Side-chain replacements in an antibody Fv against a Citrobacter colicin immunity domain-containing protein

The surface this antibody Fv covers on its target, a colicin immunity domain-containing protein from Citrobacter, consists mainly of two helices and the short loop between them. It presents a tryptophan, a histidine and several small side chains, with a more distant stretch of the sequence forming one edge. All structures and changes in binding described here come from computation, and none has been checked by experiment.

Target sequence: MTNASLWLIDSFLSGALSASEFDKHYSVAWRNYRDSDDINEIDENTKLYVDCVFTALDLYCSDPKLRDDNYLDDCALLSEVASLNKRWRGSD

Starting Fv: VH: QVQLVQSGAEVKKPGASVKVSCKASGYTSTYSFMHWVRQAPGQGLEWMGYILVMTGLTSYHQNFKDRVTMTRDTSISTAYMELSRLRSDDTAVYYCARNQVTPGGGRIEFIWGQGTTVTVSS VL: DIVMSQSPSSLSASVGDRVTITCKSSQSIYNVYKGTNRLAWYQQKPGKSPKLLIYWASSLESGVPDRFSGSGSGTDFTLTISSLQPEDFATYYCQQTQGTYTFGQGTKLEIK

Computed backbone of the complex, before any changes:
């Protein structure tokens, strides 16, 4: 479950997933993780990273017609997740 | 090296369904996307969608999403594509193709199966 | 969808010729996080599946002869074959791999 979330983030950052496909797939993987026994098996830094990516996706809207100033577009989502990834990899 | 071996040719009538299999052999990893791409006679390549091998989650091109179902069985390293309500213009070679994203966002490229000819005729 | 446009649709050439094929995307396929253009080139012979030649616009796949090269960035890309061999007569496709996976319509390279 956590391994799937981390792999989906890597797939989005690498360009294998579009922002809208990442939003769709990550939401499913995150709900399964949250509802599983695995939530207690990961370190706090990785838990924070995975949770912060989910929070960033709450701010994402793929439809330009529905998006207002409070939502992230595709490029802004990529930048935010890349920033979260960099902070996670630099944690000690 | 990964090799993809697909099921044999199929002849179907309009309105039927076809299910094509794609078995991965050699070194296999769940860090992979299994794509399906078709090619009508004399035409170019048309991407249909993928399945994420690790999770079973799918993404379908809009042109196919109400007729295609992609599944996989990780225990036998096999992916499946089923296309329903076949029409004569579904006559094509259907390819599976695999790409892999390793931890850290490794390179993305397709390794192709040999193709499966599906003929839809009255 | 990102539309991929190849040129020319067909091309006749002789063994030893230098050949260029172009591919244009309807929008940039540059991935800013990885710093790569998400473009692949494939060779397909009749009755065979496509074979990868070039990934990330300019990186040569292992086992592919170095007479094949790729260049370009953003929206404009080129495949070059520096000296054609008999085995190079095939159809060539570009593909963008930036989140979706659309192909150019193909370029058929024929013996003159």
């Amino acid at each position: 479950m956590t391994n799937a979330s981390l792999w989906l983030i890597d797939s989005f950052l690498s360009g294998a997933l579009s922002a809208s496909e990442f939003d769709k797939h990550y939401s499913v993987a995150w709900r399964n993780y949250r509802d599983s026994d695995d939530i207690n098996e990961i370190d706090e830094n990785t838990k924070l990273y995975v949770d912060c990516v989910f929070t960033a996706l709450d701010l994402y809207c793929s439809d330009p017609k529905l998006r207002d100033d409070n939502y992230l577009d595709d490029c802004a989502l990529l930048s935010e997740v890349a920033s979260l990834n960099k902070r996670w990899r630099g944690s000690d | 090296q990964v090799q993809l071996v697909q099921s044999g040719a199929e002849v179907k009538k309009p309105g039927a369904s076809v299910k094509v299999s794609c078995k991965a052999s050699g070194y296999t990893s769940t860090y992979s996307f299994m794509h399906w791409v078709r090619q009508a006679p004399g035409q170019g390549l048309e991407w249909m969608g993928y399945i994420l091998v690790m999770t079973g989650l799918t993404s379908y091109h809009q042109n196919f999403k109400d007729r295609v179902t992609m599944t996989r069985d990780t225990s036998i390293s096999t992916a499946y594509m089923e296309l329903s309500r076949l029409r004569s213009d579904d006559t094509a070679v259907y390819y599976c193709a695999r790409n892999q994203v390793t931890p850290g966002g490794g390179r993305i490229e397709f390794i192709w199966g040999q193709g499966t000819t599906v003929t839809v005729s009255s | 969808d990102i539309v991929m446009s190849q040129s020319p649709s067909s091309l006749s050439a002789s063994v030893g010729d230098r050949v260029t094929i172009t591919c244009k995307s309807s929008q940039s396929i540059y991935n800013v996080y990885k710093g790569t253009n998400r473009l692949a080139w494939y060779q397909q012979k009749p009755g065979k599946s496509p074979k990868l030649l070039i990934y990330w616009a300019s990186s040569l796949e292992s086992g592919v002869p170095d007479r094949f090269s790729g260049s370009g960035s953003g929206t404009d890309f080129t495949l070059t074959i520096s000296s054609l061999q008999p085995e190079d007569f095939a159809t060539y496709y570009c593909q963008q791999t930036q989140g979706t996976y659309t192909f150019g319509q193909g370029t058929k390279l024929e013996i003159k």

Numbering is sequential along each chain and follows no antibody scheme. Binder residues are marked VH or VL, and unmarked residues belong to the target. At the start, VH Tyr31, VH Phe33, VH Leu52 and VH Met54 surround Trp7, while VL forms hydrogen bonds to the backbone from Ser14 to Ala16. Each variant is made from the baseline, the best design so far, and compared with it.

1. VH Phe33→Ile is predicted to bind far worse. In the baseline, this CDR-H1 ring rests against Trp7, Ser11, Ala16 and Leu17, bridging the first helix and the loop. Isoleucine is also hydrophobic, but its smaller, branched shape probably cannot cover the same patch. The variant has no reliably modelled pose, so phenylalanine stays.

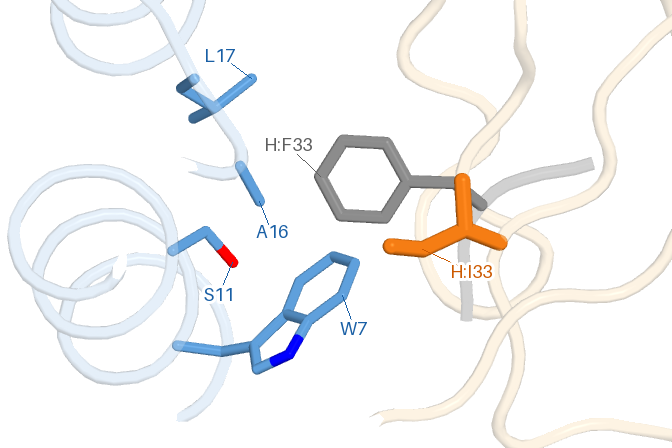
VH Phe33→Ile is overlaid near Trp7, Ser11, Ala16 and Leu17, with the old side chain gray, the new one orange and target residues blue. These views use one predicted model apiece and draw its polar contacts as dashes; the text goes by what most predictions agree on, which may be fewer bonds.

2. VH Leu52→Val/VL Tyr101→Glu is expected to reduce affinity sharply. VH Leu52, in CDR-H2, touches Trp7 and His25, while VL Tyr101, in CDR-L3, hydrogen-bonds to the Ala16 backbone. Valine has less reach, and glutamate exchanges an aromatic hydrogen-bond donor for a negative charge. Either could explain the lack of a dependable pose, and the pair is dropped.

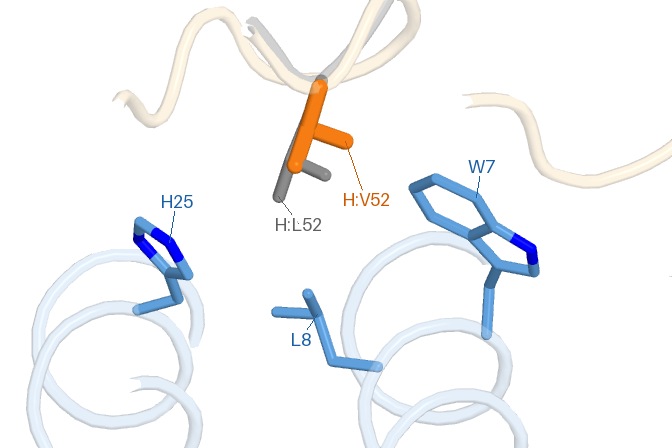
VH Leu52→Val is overlaid beside Trp7, Leu8 and His25.

3. VH Leu52→Gly scores far below the baseline. Glycine removes the side chain that meets the rings of Trp7 and His25, probably leaving a cavity and loosening the loop. The Fv can no longer be placed with confidence, and leucine is retained.

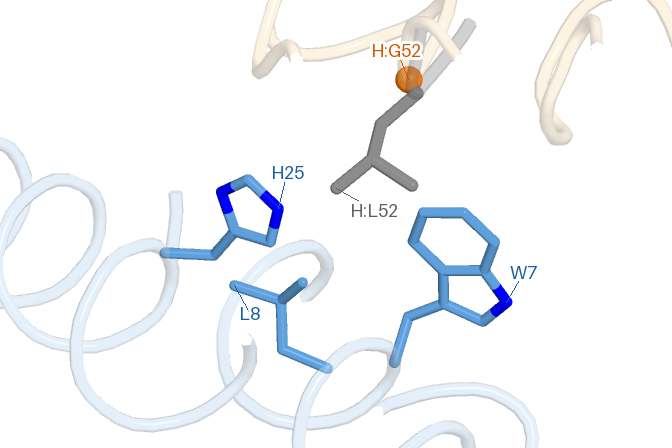
VH Leu52→Gly is superimposed next to Trp7, Leu8 and His25.

4. VH Thr55→Asp is expected to enhance affinity. The CDR-H2 threonine only grazes Ala4, whereas aspartate forms a hydrogen bond to His25. A carboxylate is a good acceptor for an imidazole NH, which plausibly explains the gain. VH Tyr31 also adds packing against Asn3 and Ala4 and a bond to the Ala4 backbone. In exchange, VH Leu57 leaves His25, and VL Tyr33 loses its contact with Leu13 and its bond to Asn85. This variant becomes the baseline.

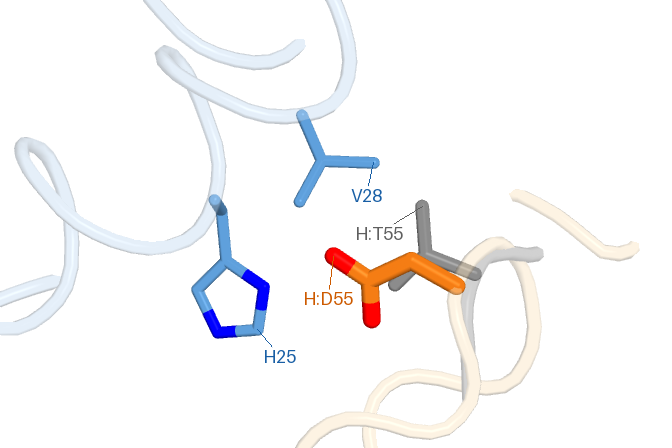
VH Thr55→Asp is overlaid beside His25 and Val28.

5. For VH Tyr50→Gln, the predicted effect is strongly negative. In the current baseline, this CDR-H2 tyrosine lies against Glu21 and hydrogen-bonds to both Glu21 and His25. Glutamine can form such bonds too, but probably lacks the reach and rigidity that the ring provides. No trustworthy pose emerges, and tyrosine stays.

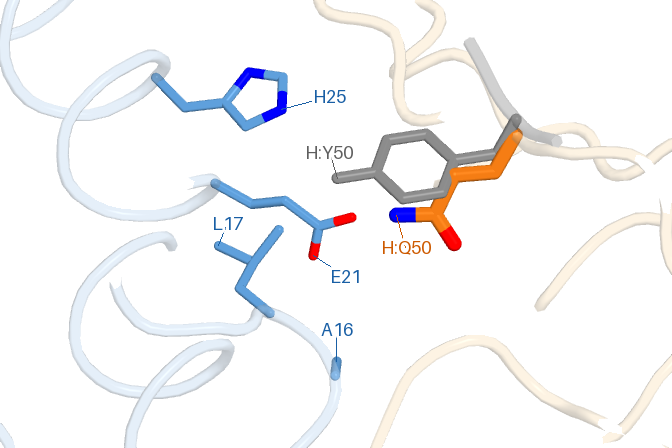
VH Tyr50→Gln is superimposed near Ala16, Leu17, Glu21 and His25.

6. VH Leu57→Glu is expected to hurt considerably. The CDR-H2 leucine leans on Lys24, so a salt bridge might seem possible. However, leucine probably uses the hydrocarbon stem of the lysine, and a carboxylate here could be repelled by nearby Glu21. The modelled complex is too uncertain to confirm this, and the replacement is discarded.

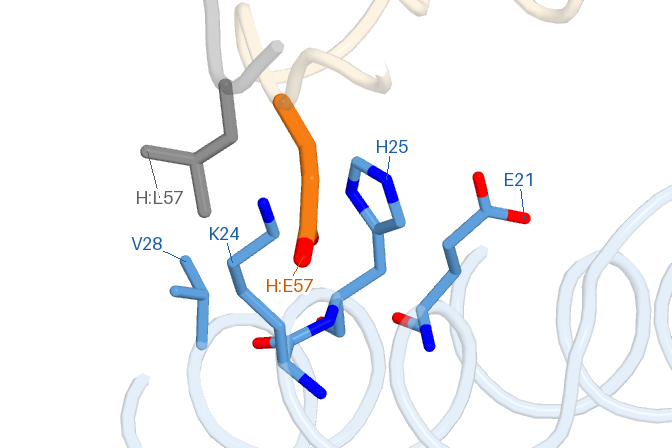
VH Leu57→Glu is overlaid near Glu21, Lys24, His25 and Val28.

7. VH Leu52→Phe is predicted to bind much worse. An aromatic ring could in principle stack with Trp7 or His25, but the space leucine occupies between them appears too tight for a larger, rigid group. The variant yields no convincing pose, and the baseline stands.

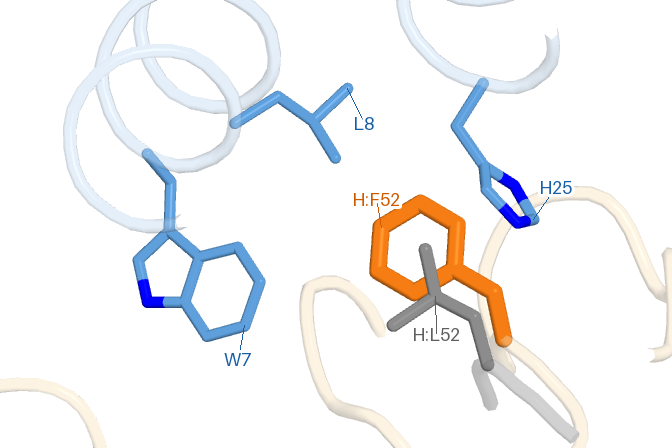
VH Leu52→Phe is shown with Trp7, Leu8 and His25.

8. VH Phe33→His scores far below the baseline, in which phenylalanine contacts Trp7, Ala16 and Leu17. Histidine keeps a flat ring but is smaller and more polar, probably a poor match for these nonpolar neighbours. Placement of the Fv becomes uncertain, and phenylalanine is kept.

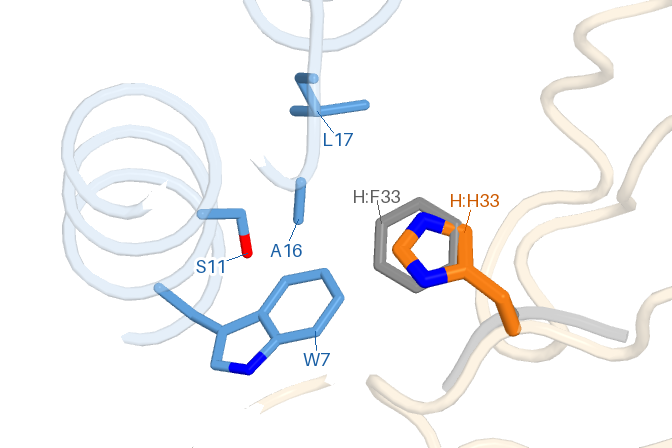
VH Phe33→His is superimposed beside Trp7, Ser11, Ala16 and Leu17.

9. VH Leu52→Trp/VH Ser59→Lys has a large negative predicted effect. Tryptophan may crowd Trp7 and His25, where leucine fits. Further along CDR-H2, the serine touches Glu21 and hydrogen-bonds to it, and lysine, despite its complementary charge, may be too long for so close a partner. With two replacements and no reliable pose, the cause cannot be assigned. Neither is kept.

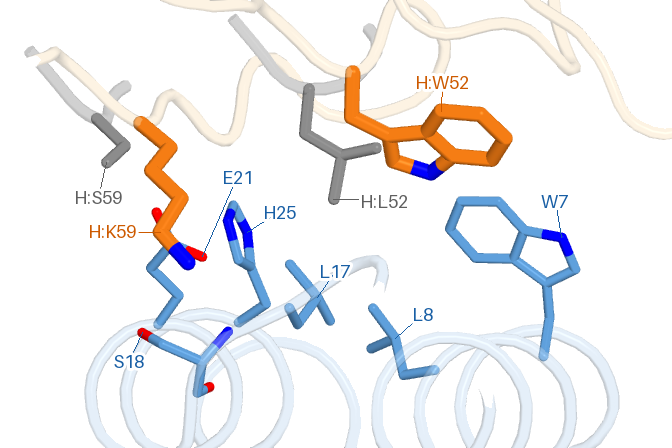
VH Leu52→Trp/VH Ser59→Lys is overlaid near Trp7, Leu8, Leu17, Ser18, Glu21 and His25.

10. VH Phe33→Val is expected to reduce affinity greatly. Valine is probably too short to span Trp7, Ala16 and Leu17, and no well-defined complex results. Together with isoleucine and histidine, it suggests that this position needs a side chain that is large, flat and nonpolar at once. The baseline is unchanged.

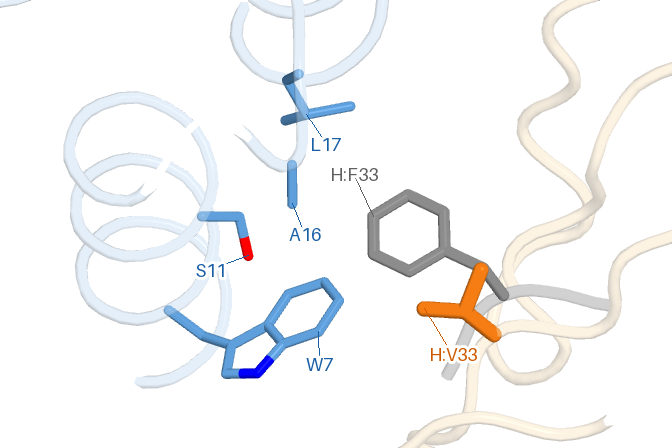
VH Phe33→Val is superimposed near Trp7, Ser11, Ala16 and Leu17.

11. VH Arg107→Tyr is predicted to bind better. The CDR-H3 arginine has no lasting contact with the target, while tyrosine settles against Ala16, whose methyl group probably suits a ring better than a charge. Elsewhere, VH Leu57 regains His25, VL Val32 meets Leu78, and VL Tyr33 trades Leu78 and Ala82 for Leu13, which VL Lys34 releases. The variant is adopted as the baseline.

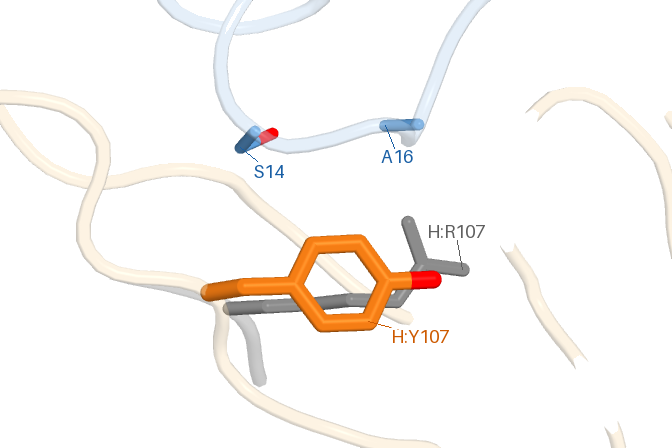
VH Arg107→Tyr is shown with Ser14 and Ala16.

12. VH Thr58→Val/VH Thr102→Asn is expected to hurt badly. VH Thr58, in CDR-H2, bonds to Lys24 through its own backbone, which valine could also do, and VH Thr102, in CDR-H3, only brushes Asp10. These contacts do not explain why the pose becomes unreliable. Both replacements are set aside.

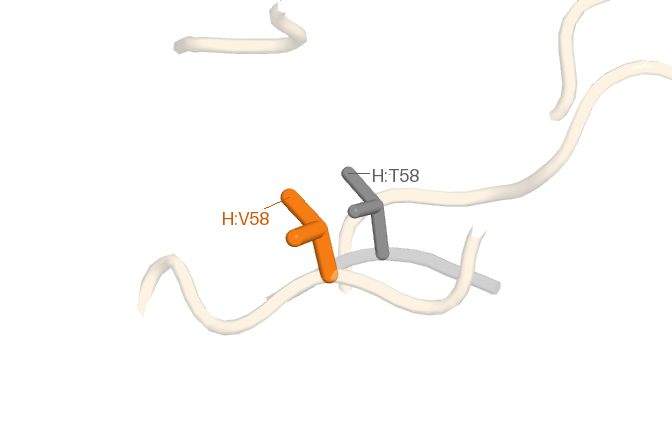
VH Thr58→Val is shown, with no target residue near enough to draw.

13. VH Leu52→Phe, now in the baseline carrying VH Tyr107, again scores far lower. Leucine still sits against Trp7 and His25, and the ring again gives no dependable pose, consistent with a local limit on size. Leucine remains.

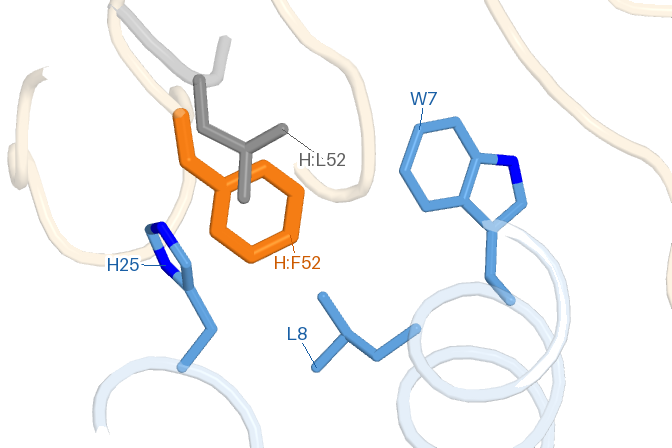
VH Leu52→Phe appears beside Trp7, Leu8 and His25.

14. For VH Thr30→Ile/VH Thr58→Ala, the predicted effect is positive. Neither residue at VH position 30, in CDR-H1, holds a steady target contact, and alanine preserves the backbone bond to Lys24. VL Lys34 gains packing against Ser14, as does VL Arg38 against Ser14 and Gly15. Meanwhile, VH Tyr50 loses its packing and bond with Glu21, and VH Ser59 loses its bond to that residue. The contacts give no clear reason for the gain, and neither replacement can be credited alone. Both enter the baseline.

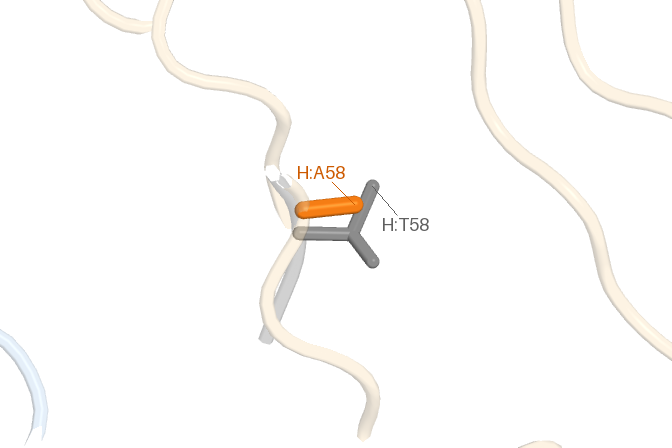
VH Thr58→Ala is shown, with no target residue close enough to include.

15. VH Met54→Tyr scores about level with the baseline. The CDR-H2 methionine lies against Ala4, Trp7 and Leu8. Tyrosine keeps Ala4 but exchanges the other two for contact with Ala29 and a hydrogen bond to Asn32, while VL Trp56 picks up Ser14. Gains and losses appear to cancel, and methionine stays.

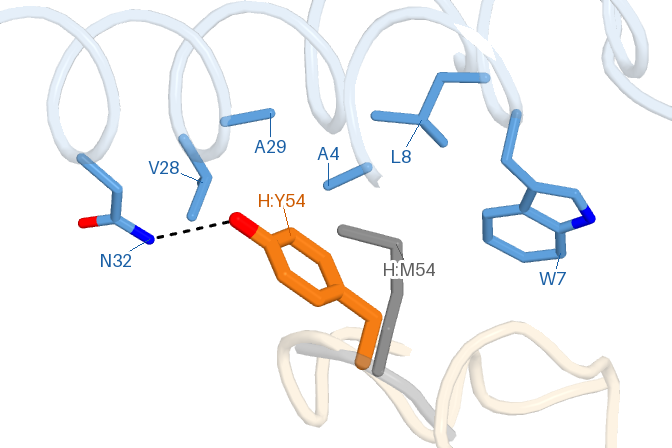
VH Met54→Tyr is shown with Ala4, Trp7, Leu8, Val28, Ala29 and Asn32.

16. VH Tyr31→Ile is predicted to bind far worse. The CDR-H1 tyrosine covers Asn3, Ala4 and Trp7, whereas isoleucine finds no consistent partner. The Fv shifts, drawing VH Met54 off Trp7 and costing VH Val101 its packing against Asp10 and Ser11. The ring therefore seems to help seat its neighbours along the helix, and it is retained.

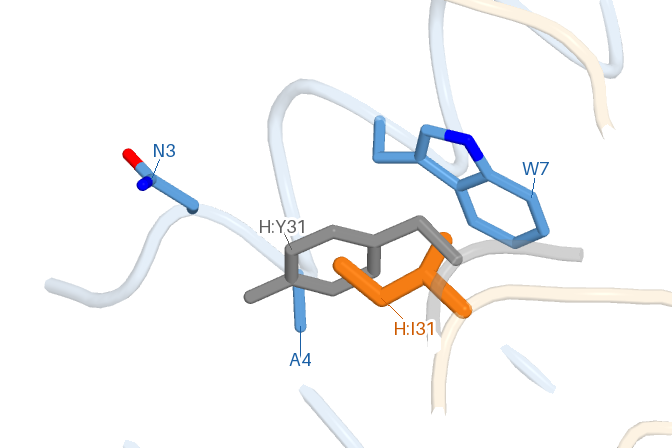
VH Tyr31→Ile appears with Asn3, Ala4 and Trp7.

The best design overall is variant 14, which carries VH Thr30→Ile/VH Thr55→Asp/VH Thr58→Ala/VH Arg107→Tyr. It is predicted to bind far better than the starting Fv, and its interface is modelled with confidence.

Final Fv: VH: QVQLVQSGAEVKKPGASVKVSCKASGYTSIYSFMHWVRQAPGQGLEWMGYILVMDGLASYHQNFKDRVTMTRDTSISTAYMELSRLRSDDTAVYYCARNQVTPGGGYIEFIWGQGTTVTVSS VL: DIVMSQSPSSLSASVGDRVTITCKSSQSIYNVYKGTNRLAWYQQKPGKSPKLLIYWASSLESGVPDRFSGSGSGTDFTLTISSLQPEDFATYYCQQTQGTYTFGQGTKLEIK

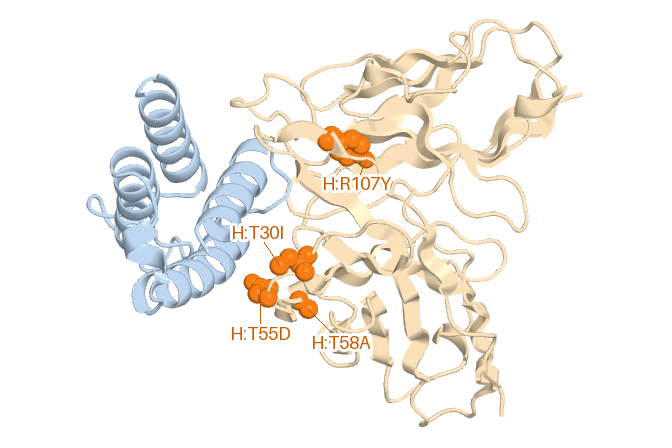
The whole final complex has the target in pale blue and the binder in pale orange, with side chains that differ from the start as orange spheres.

For this target, the predictions favor a closely fitted, largely nonpolar cluster around Trp7, with aromatic rings at VH Tyr31 and VH Phe33 and a medium-sized aliphatic side chain at VH Leu52. VH position 54 is more tolerant, accepting methionine or tyrosine. Along the second helix, they favor an acceptor for His25 at VH Asp55, a nonpolar VH Leu57 against Lys24, and tyrosine over glutamine at VH position 50. Tyrosine is also preferred to arginine at VH position 107, although its Ala16 contact is not among the steady ones in the final model. VH Ile30 and VH Ala58 are supported only as a pair.

Hydrogen bonds involving backbone atoms complete the modelled interface. The main chain of VH Val101 and VH Gly104 engages Trp7 and Asp10, while VL Asn31, VL Arg38, VL Gly99 and VL Tyr101 hold the target backbone from Leu13 to Ala16. The predictions argue against exchanging the contacting rings for smaller side chains, shrinking or enlarging VH Leu52, and placing a negative charge at VH position 57.